The target is a DUF4276 family protein from Methanomicrobia.

Target sequence: MIGVIVEGTSDEKVIREITHKLGVPAKIRRSRRGATIQSPRKTGSYVEDLLADCEKVVILKDSHCADPHEKERHLREKLEELGLPVEGDLHICMVVHAIESWLLADEAAIGAYLSSEVREIHSPENECKPEDVLDELFKRSGRVYLKGGEAPRELARRLRVEKVITKCPSFKKFKTLIE

Starting binder sequence: HEELRARLALNMRLLGDVLDKMEFEHDPEEDDEARRKRQRDNRQNARRLMKSIGDVLQEMREAAQ

Predicted complex (target, then binder):
Amino acid sequence: MIGVIVEGTSDEKVIREITHKLGVPAKIRRSRRGATIQSPRKTGSYVEDLLADCEKVVILKDSHCADPHEKERHLREKLEELGLPVEGDLHICMVVHAIESWLLADEAAIGAYLSSEVREIHSPENECKPEDVLDELFKRSGRVYLKGGEAPRELARRLRVEKVITKCPSFKKFKTLIE
Amino acid sequence: HEELRARLALNMRLLGDVLDKMEFEHDPEEDDEARRKRQRDNRQNARRLMKSIGDVLQEMREAAQ
Repeated sequence: MIGVIVEGTSDEKVIREITHKLGVPAKIRRSRRGATIQSPRKTGSYVEDLLADCEKVVILKDSHCADPHEKERHLREKLEELGLPVEGDLHICMVVHAIESWLLADEAAIGAYLSSEVREIHSPENECKPEDVLDELFKRSGRVYLKGGEAPRELARRLRVEKVITKCPSFKKFKTLIE
Repeated sequence: HEELRARLALNMRLLGDVLDKMEFEHDPEEDDEARRKRQRDNRQNARRLMKSIGDVLQEMREAAQ
């Protein structure tokens, strides 16, 4: 059993589908006390609760147009200040730059969902705001991409993991961490 | 005409749902960062729906010429 802490509803829906596809039993918690540890004691409590039932915990955090290495380092330092060293059973994984980057890696899955042809996107992680790129694709089909709606789950259900591994180093790291 | 009207009606209903979430959705255990992210996502959804509604209305105007 692997614990995963996510930031939002769309992240939760996508990660639930991905862990299911990978056959990895996971307990997923949407952080109500953000992974940025604005309330350090309460965040530590969430991690400790998950570690009681899970062999490891992965904190999954979107980079949002920031340097993912710097954002990871900052979070690691805050967790260490709480007595939660990021090693052994606790891990950080940065999504570059949002979960939609992983969805953009499989144009055929997007096309199947939209009933249209979608051109390949070779480097999804180069897009600072991948949700805007995804919405532009939806707009061409007369649809609107809504965060927290059905689309994140439905795209994740169709998503071919091997395409995401190939195009998204952040996903490759995530998959390695949850094995 | 029927396709455009259906798209308009759907987008208007979805916009109403987003506006309701922005006003009434509440999680008392959210921290400031999680709340700001949810609010940002709702505002972004609303902007996308408003733009789509505008595009549909423009298409309807052009089709009536």

All structures and binding effects described here were predicted by computation, with none measured experimentally.

The first design combined Leu14Gln, Asp31Asn, Lys37Arg and Gln44Asp, and it came out ahead of the starting binder in the prediction. On the binder's second helix, Lys37 had only rested against the target's Glu7, whereas arginine formed salt bridges with Glu7, Asp11 and Asp62. Its broad guanidinium group plausibly suited this acidic cluster. Gln14, on the first helix, sat more firmly against the target's Leu146, and the binder's Arg40 and Arg47 engaged the target's His64 and Asp132, respectively. Against this, Asn31 lost the loop's hydrogen bonds to the target's Arg32 and Gly34, and Asp44 traded a hydrogen bond to Asp132 for a position near the like-charged Glu131. No mutation could be credited alone, and all four entered the working design.

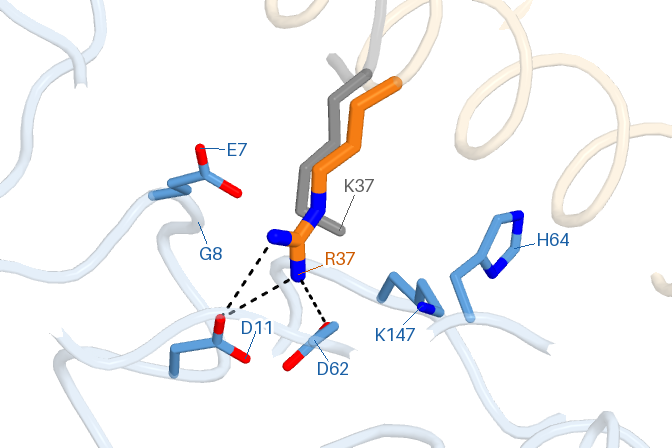
Lys37Arg is shown near the target's Glu7, Asp11 and Asp62, with the old side chain gray, the new one orange and target residues blue. Dashes in these pictures mark polar contacts in a single prediction; the text counts only contacts that most of the models share.

Adding Ala34Tyr and Lys51Glu, both on the second helix, put the next design ahead in the prediction. Alanine had only grazed the target's Arg32, while the tyrosine ring lay against both Ser31 and Arg32. Nearby, the binder's Asn31 gained hydrogen bonds to the Arg32 backbone. Glu51 turned an awkward pairing with the target's Lys139 into a salt bridge, although it lay near the acidic Asp135. Either better packing or better charge matching could have helped, and both mutations were kept.

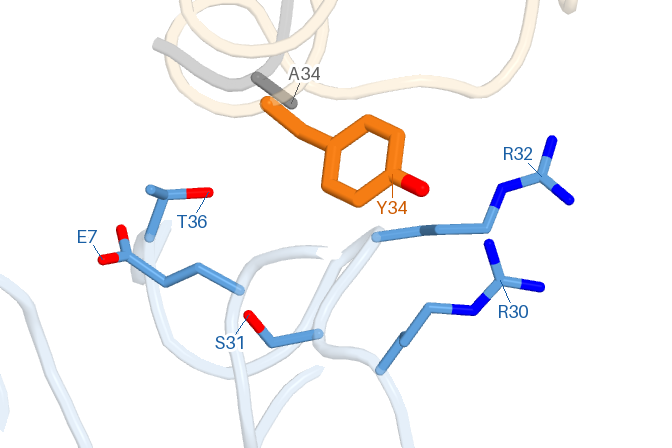
Ala34Tyr is shown with the target's Arg30, Ser31 and Arg32.

A design carrying Glu29Arg, Asn31Leu, Leu49Glu and Ser52Glu fell far behind in the prediction. It could not be placed reliably on the target, so only the old contacts offered clues. In the binder's loop, Glu29 had paired with the target's Arg33, which an arginine would tend to repel. On the second helix, Leu49 had covered the target's Val144 and Leu146, a greasy patch likely to be a poor setting for glutamate. The working design was unchanged.

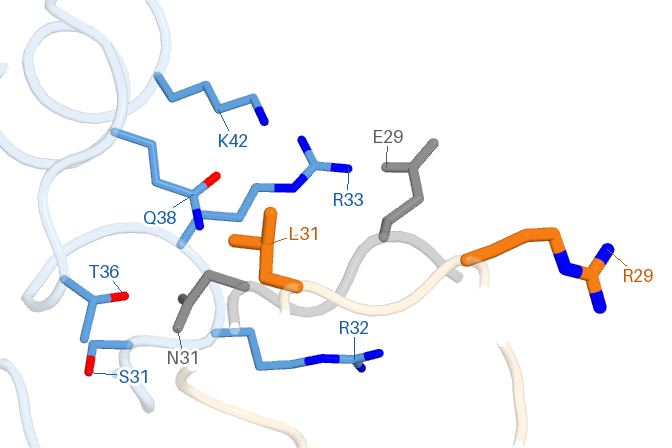
Asn31Leu and Glu29Arg are overlaid on the earlier design's pose, near the target's Arg32, Arg33 and Thr36.

Asp27Trp, Arg37Lys, Asn45Asp and Arg48Asn together also came out far behind, leaving the predicted binding position uncertain. Asp27 had formed a salt bridge with the target's Arg32, Arg37 had served the acidic cluster, and Arg48 had paired with Asp132. Asn45 had bonded to the backbone of the target's Lys147. With so many polar contacts at stake, no single cause could be identified.

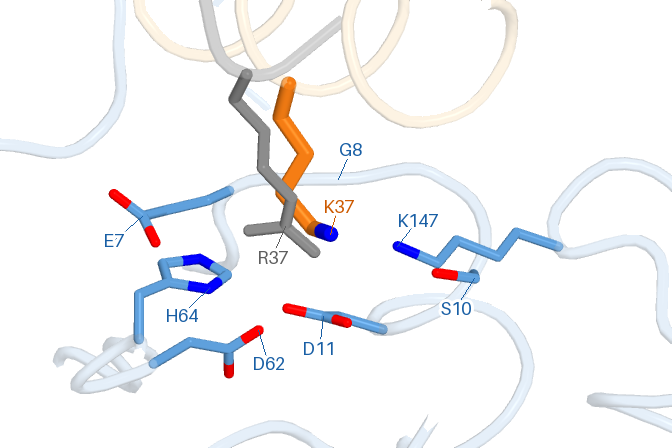
Arg37Lys is shown with the target's Glu7, Asp11, Asp62 and Lys147.

With Asn11Ala and Asp55Glu, the prediction put the design far behind, and no dependable complex emerged. Asn11, on the first helix, had merely brushed the target's Val144, and Asp55, on the second, had no lasting partner. These contacts did not explain so large a loss.

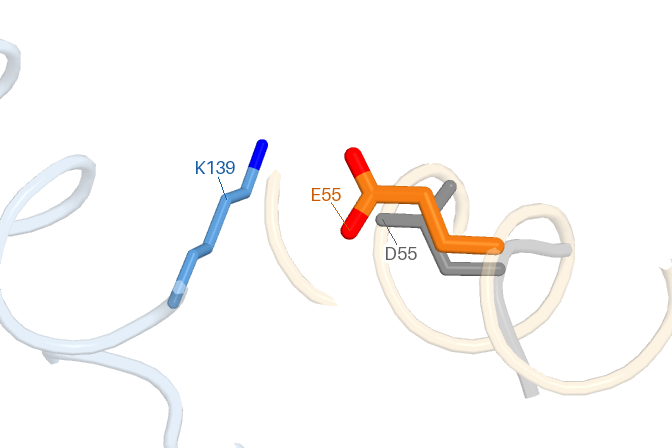
Asp55Glu is shown beside the target's Lys139.

The combination of Asn31Gly, Tyr34Leu, Arg37Lys and Arg47Met finished far behind the working design in the prediction. Leu34 still lay against the target's Arg32 loop, but Gly31 lost the hydrogen bonds to it, perhaps because glycine made the binder's own loop more flexible. Lys37 lost the bridges to the acidic cluster while staying near the target's positive Lys147. Uncharged Met47 gave up the bridge to Asp132. A new bridge from the binder's Arg48 to Asp135 evidently did not compensate.

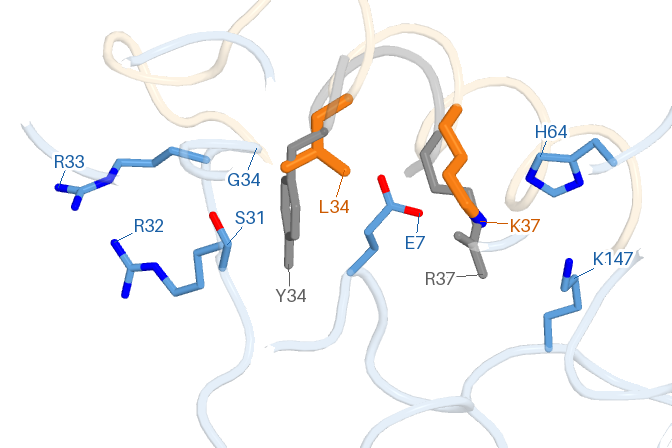
Tyr34Leu and Arg37Lys are shown with the target's Glu7, Arg32, Arg33 and Lys147.

Next came Gln14Leu, Gly16Phe, Asn31Asp and Glu51Ser, which came out behind in the prediction. Asp31 bonded to the target's Thr36 and Ser39 instead of the Arg32 backbone, and the binder's Asp27 lost its bridge to Arg32. Ser51 kept only a hydrogen bond to the target's Lys139, though the binder's Asp55 picked up a bridge there. Leu14 loosened against the target's Leu146, and Phe16 found no partner. The altered hold on the Arg32 loop was one possible cost.

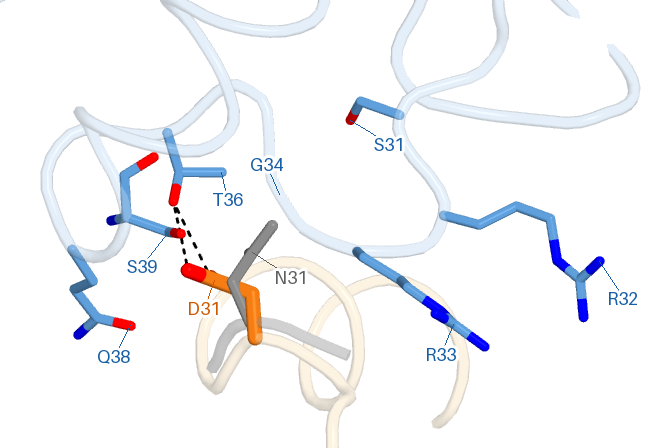
Asn31Asp is shown with the target's Arg32, Arg33, Thr36 and Ser39.

Asn11Ala, Gln14Leu, Asn31Asp and Tyr34Ala left the design far behind in the prediction. Three of these restored starting residues. Asp31 and Ala34 only skimmed the target's Arg32 loop, without the earlier hydrogen bonds or ring packing. On the first helix, Leu14 eased off the target's Leu146 and Ala11 lost the faint contact with Val144. Contact thinned at all four sites, so the blame could not be divided.

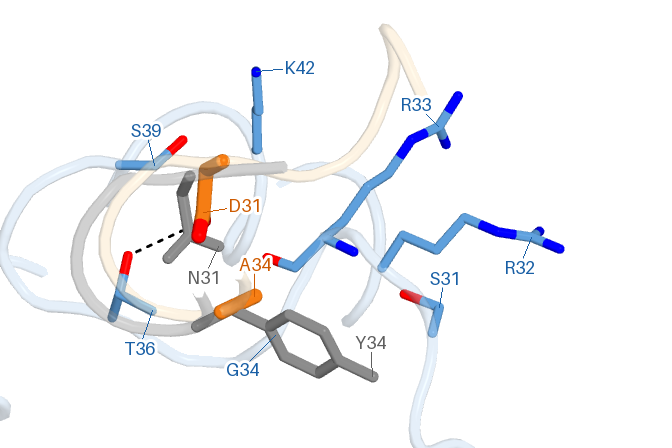
Asn31Asp and Tyr34Ala are shown with the target's Ser31, Arg32, Arg33 and Thr36.

Asp55Glu on its own came out ahead in the prediction and joined the working design. Longer by one methylene group, glutamate just reached the target's Lys139, and the binder's Arg48 gained a hydrogen bond involving backbone with the same lysine. Extra reach toward a positive charge may have helped, though the contact was light. The result also pointed to Asn11Ala, alone or in combination, as the source of that pair's earlier loss.

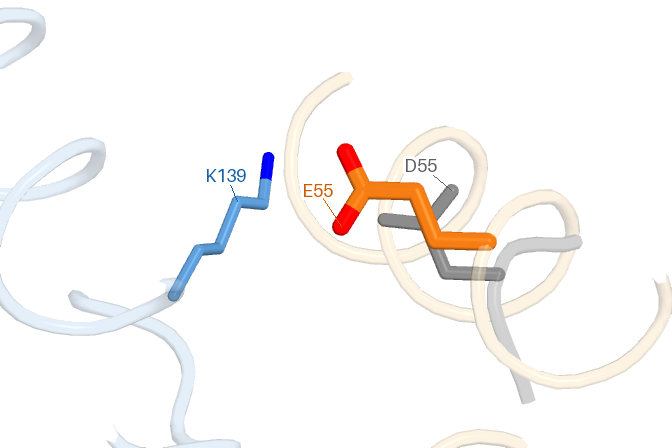
Asp55Glu is shown with the target's Lys139.

The prediction placed Asn45His with Arg47Gln far behind and gave no trustworthy arrangement of the two chains. Asn45 had fitted against the target's Leu146 and Lys147 while bonding to the Lys147 backbone, a geometry that a bulkier ring might not reproduce. Neutral glutamine could not replace Arg47's salt bridge to the target's Asp132.

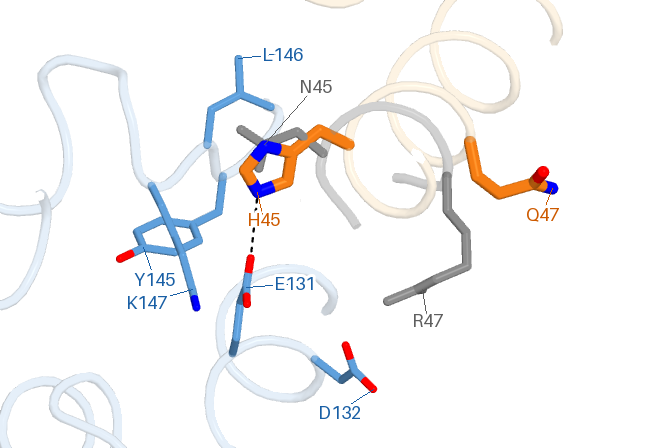
Asn45His and Arg47Gln are shown with the target's Asp132, Leu146 and Lys147.

Arg48Asp paired with Glu55Asp likewise came out far behind, with the predicted docking unresolved. Arg48 had lain along the target's Glu131 and Asp135 and formed a bridge to Asp132, so aspartate would bring negative charge to an already acidic helix. That probably mattered more than the return to Asp55, which earlier working designs had tolerated.

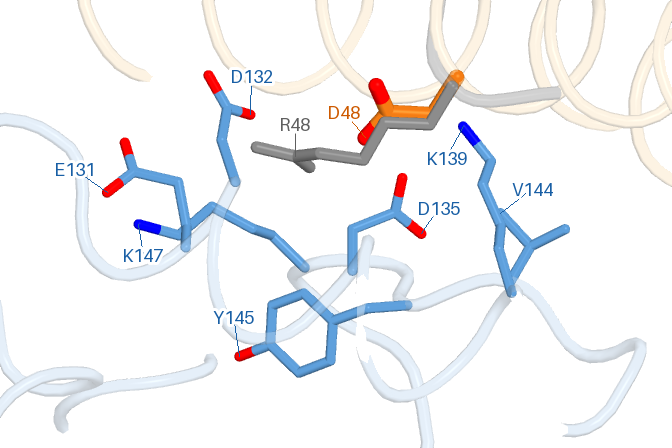
Arg48Asp is overlaid on the earlier design's pose, near the target's Glu131, Asp132 and Asp135.

A design with Arg7Gln, Arg40Glu, Arg47Trp and Leu49Val trailed far behind in the prediction and had no credible bound position. The three arginines had met the target's Gly142, His64 and Asp132, respectively, and removing them made the binder considerably more negative. Valine, shorter than leucine and less suited to a helix, might also have covered the target's Val144 and Leu146 poorly.

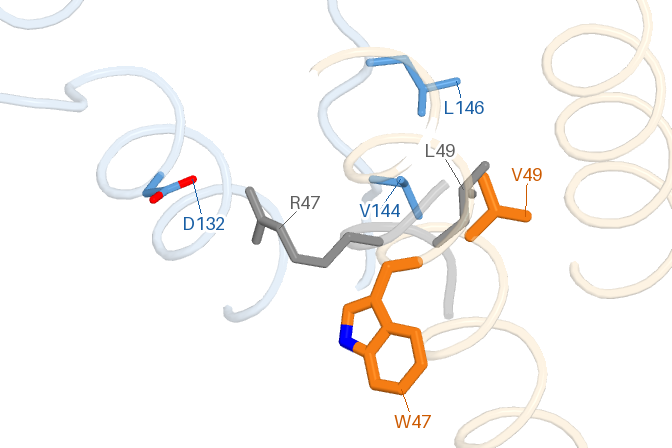
Leu49Val and Arg47Trp are shown with the target's Asp132, Val144 and Leu146.

Asn31Asp together with Arg40Tyr came out far behind in the prediction. Asp31 touched the target's Thr36 but lost the hydrogen bonds to the Ser31 and Arg32 backbone. Unlike asparagine, aspartate has no side-chain hydrogen bond donor, which may have mattered here. Tyr40 also left the target's His64 and only grazed Lys129, so either mutation could have been responsible.

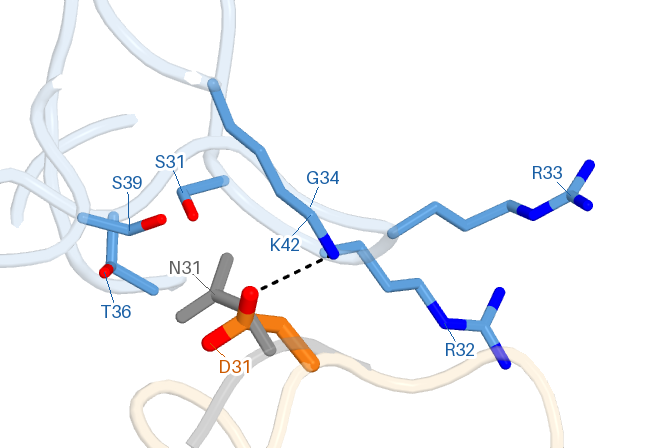
Asn31Asp is shown with the target's Ser31, Arg32 and Thr36.

Arg7Tyr, Asn45Glu, Arg47Ala and Glu55Thr sent the design far behind in the prediction, without a reliable model of the complex. Glutamate lacked the amide with which Asn45 had probably bonded to the target's Lys147 backbone, and alanine could not bridge to Asp132. The binder's contacts with the target's Gly142 and Lys139, from positions 7 and 55, were also at risk.

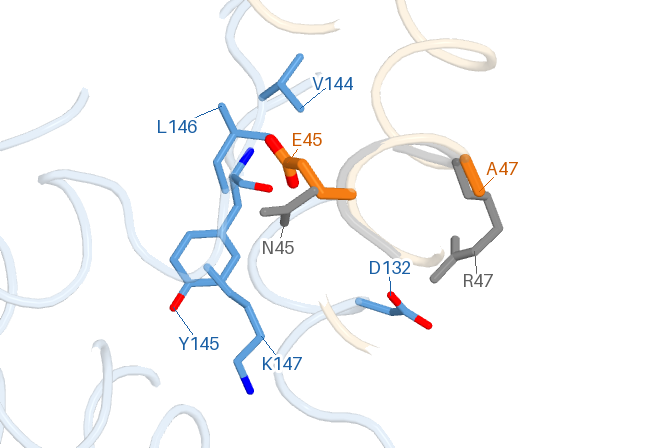
Asn45Glu and Arg47Ala are overlaid on the earlier design's pose, near the target's Asp132, Leu146 and Lys147.

His1Ser, Asp20Tyr, Arg36Ala and Met50Arg came out ahead in the prediction, and all four were carried into the working design. They lay at the binder's N terminus and along both helices, and none held a persistent contact with the target before or after. The contacts did not explain the gain, although an effect on the binder's own fold was possible.

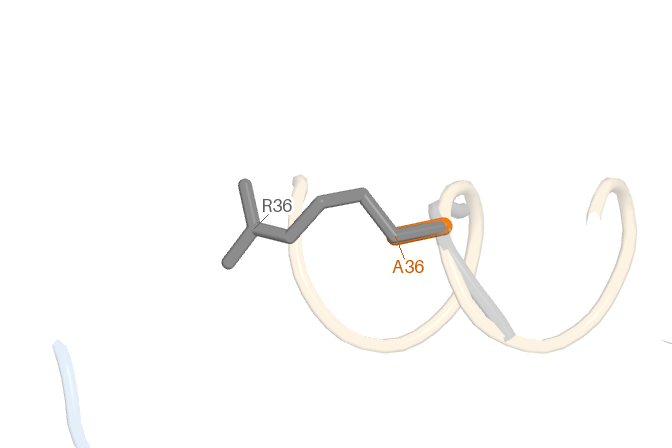
Arg36Ala is shown, with no target residue close enough to be drawn.

The single mutation Asp44Pro landed far behind in the prediction. It removed a negative charge from beside the target's Glu131, but the binder moved and its Asn31 lost the hydrogen bonds to the target's Ser31 and Arg32. Proline cannot donate a backbone hydrogen bond, so it probably distorted the second helix, which carried most of the interface.

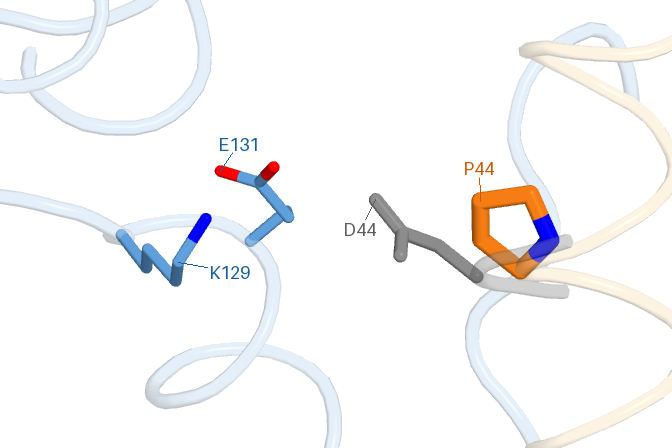
Asp44Pro is shown with the target's Lys129 and Glu131.

Glu29Asp, Glu30Lys, Glu33Ile and Arg37Lys also came out far behind in the prediction. The binder settled differently, with Ile33 against the target's Ile37, Leu75 and Lys78, where Glu33 had formed a salt bridge to Lys61. Asp29 left the target's Arg33, Lys30 drifted from Arg32, and the binder's Asp27 lost its bridges to both arginines. Lys37 did bridge to the acidic cluster this time, so the weakened hold on the target's loop seemed the likelier cost.

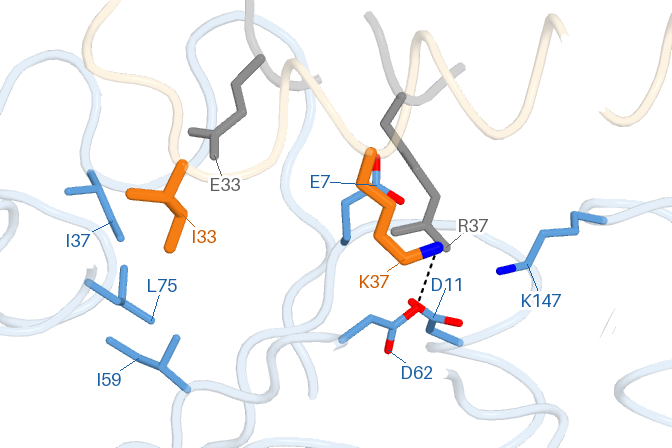
Arg37Lys and Glu33Ile are shown with the target's Glu7, Asp11, Ile37, Asp62 and Leu75.

The best design overall was the one completed by His1Ser, Asp20Tyr, Arg36Ala and Met50Arg, which retained Leu14Gln, Asp31Asn, Ala34Tyr, Lys37Arg, Gln44Asp, Lys51Glu and Asp55Glu. It came out far ahead of the starting binder in the prediction, with a confidently modelled interface.

Final binder sequence: SEELRARLALNMRQLGDVLYKMEFEHDPEENDEYRARRQRDNRDNARRLRESIGEVLQEMREAAQ

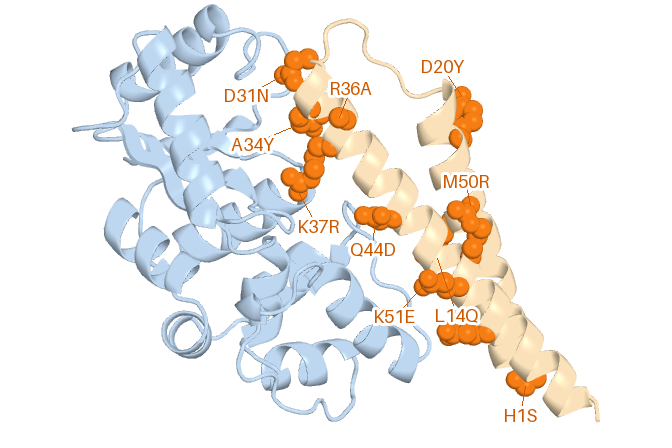
The whole final complex is shown with the target pale blue, the binder pale orange and side chains that differ from the start as orange spheres.

The predictions favored a binder that matched the target's charges patch by patch, though most positions were only changed in groups. On the second helix, that meant Arg37 for the target's Glu7, Asp11 and Asp62, Arg40 for His64, and Arg47 and Arg48 for the acidic helix around Asp132. Acidic Glu33 and Glu51 met the target's Lys61 and Lys139, with Glu55 preferred to aspartate. The target's Val144 to Lys147 stretch suited a hydrophobic Leu49 and a small amide at Asn45. Its basic Arg32 loop was best held by the binder's acidic Asp27, hydrogen-bonding Asn31 and aromatic Tyr34.

The predictions argued against proline within the second helix, and against combinations that removed its target-facing arginines, replaced Asn31 or Asn45, or put a charge at position 49. Even the lightly contacting Asn11 appeared worth keeping. New contacts elsewhere did not rescue designs that loosened their hold on the target's Arg32 loop.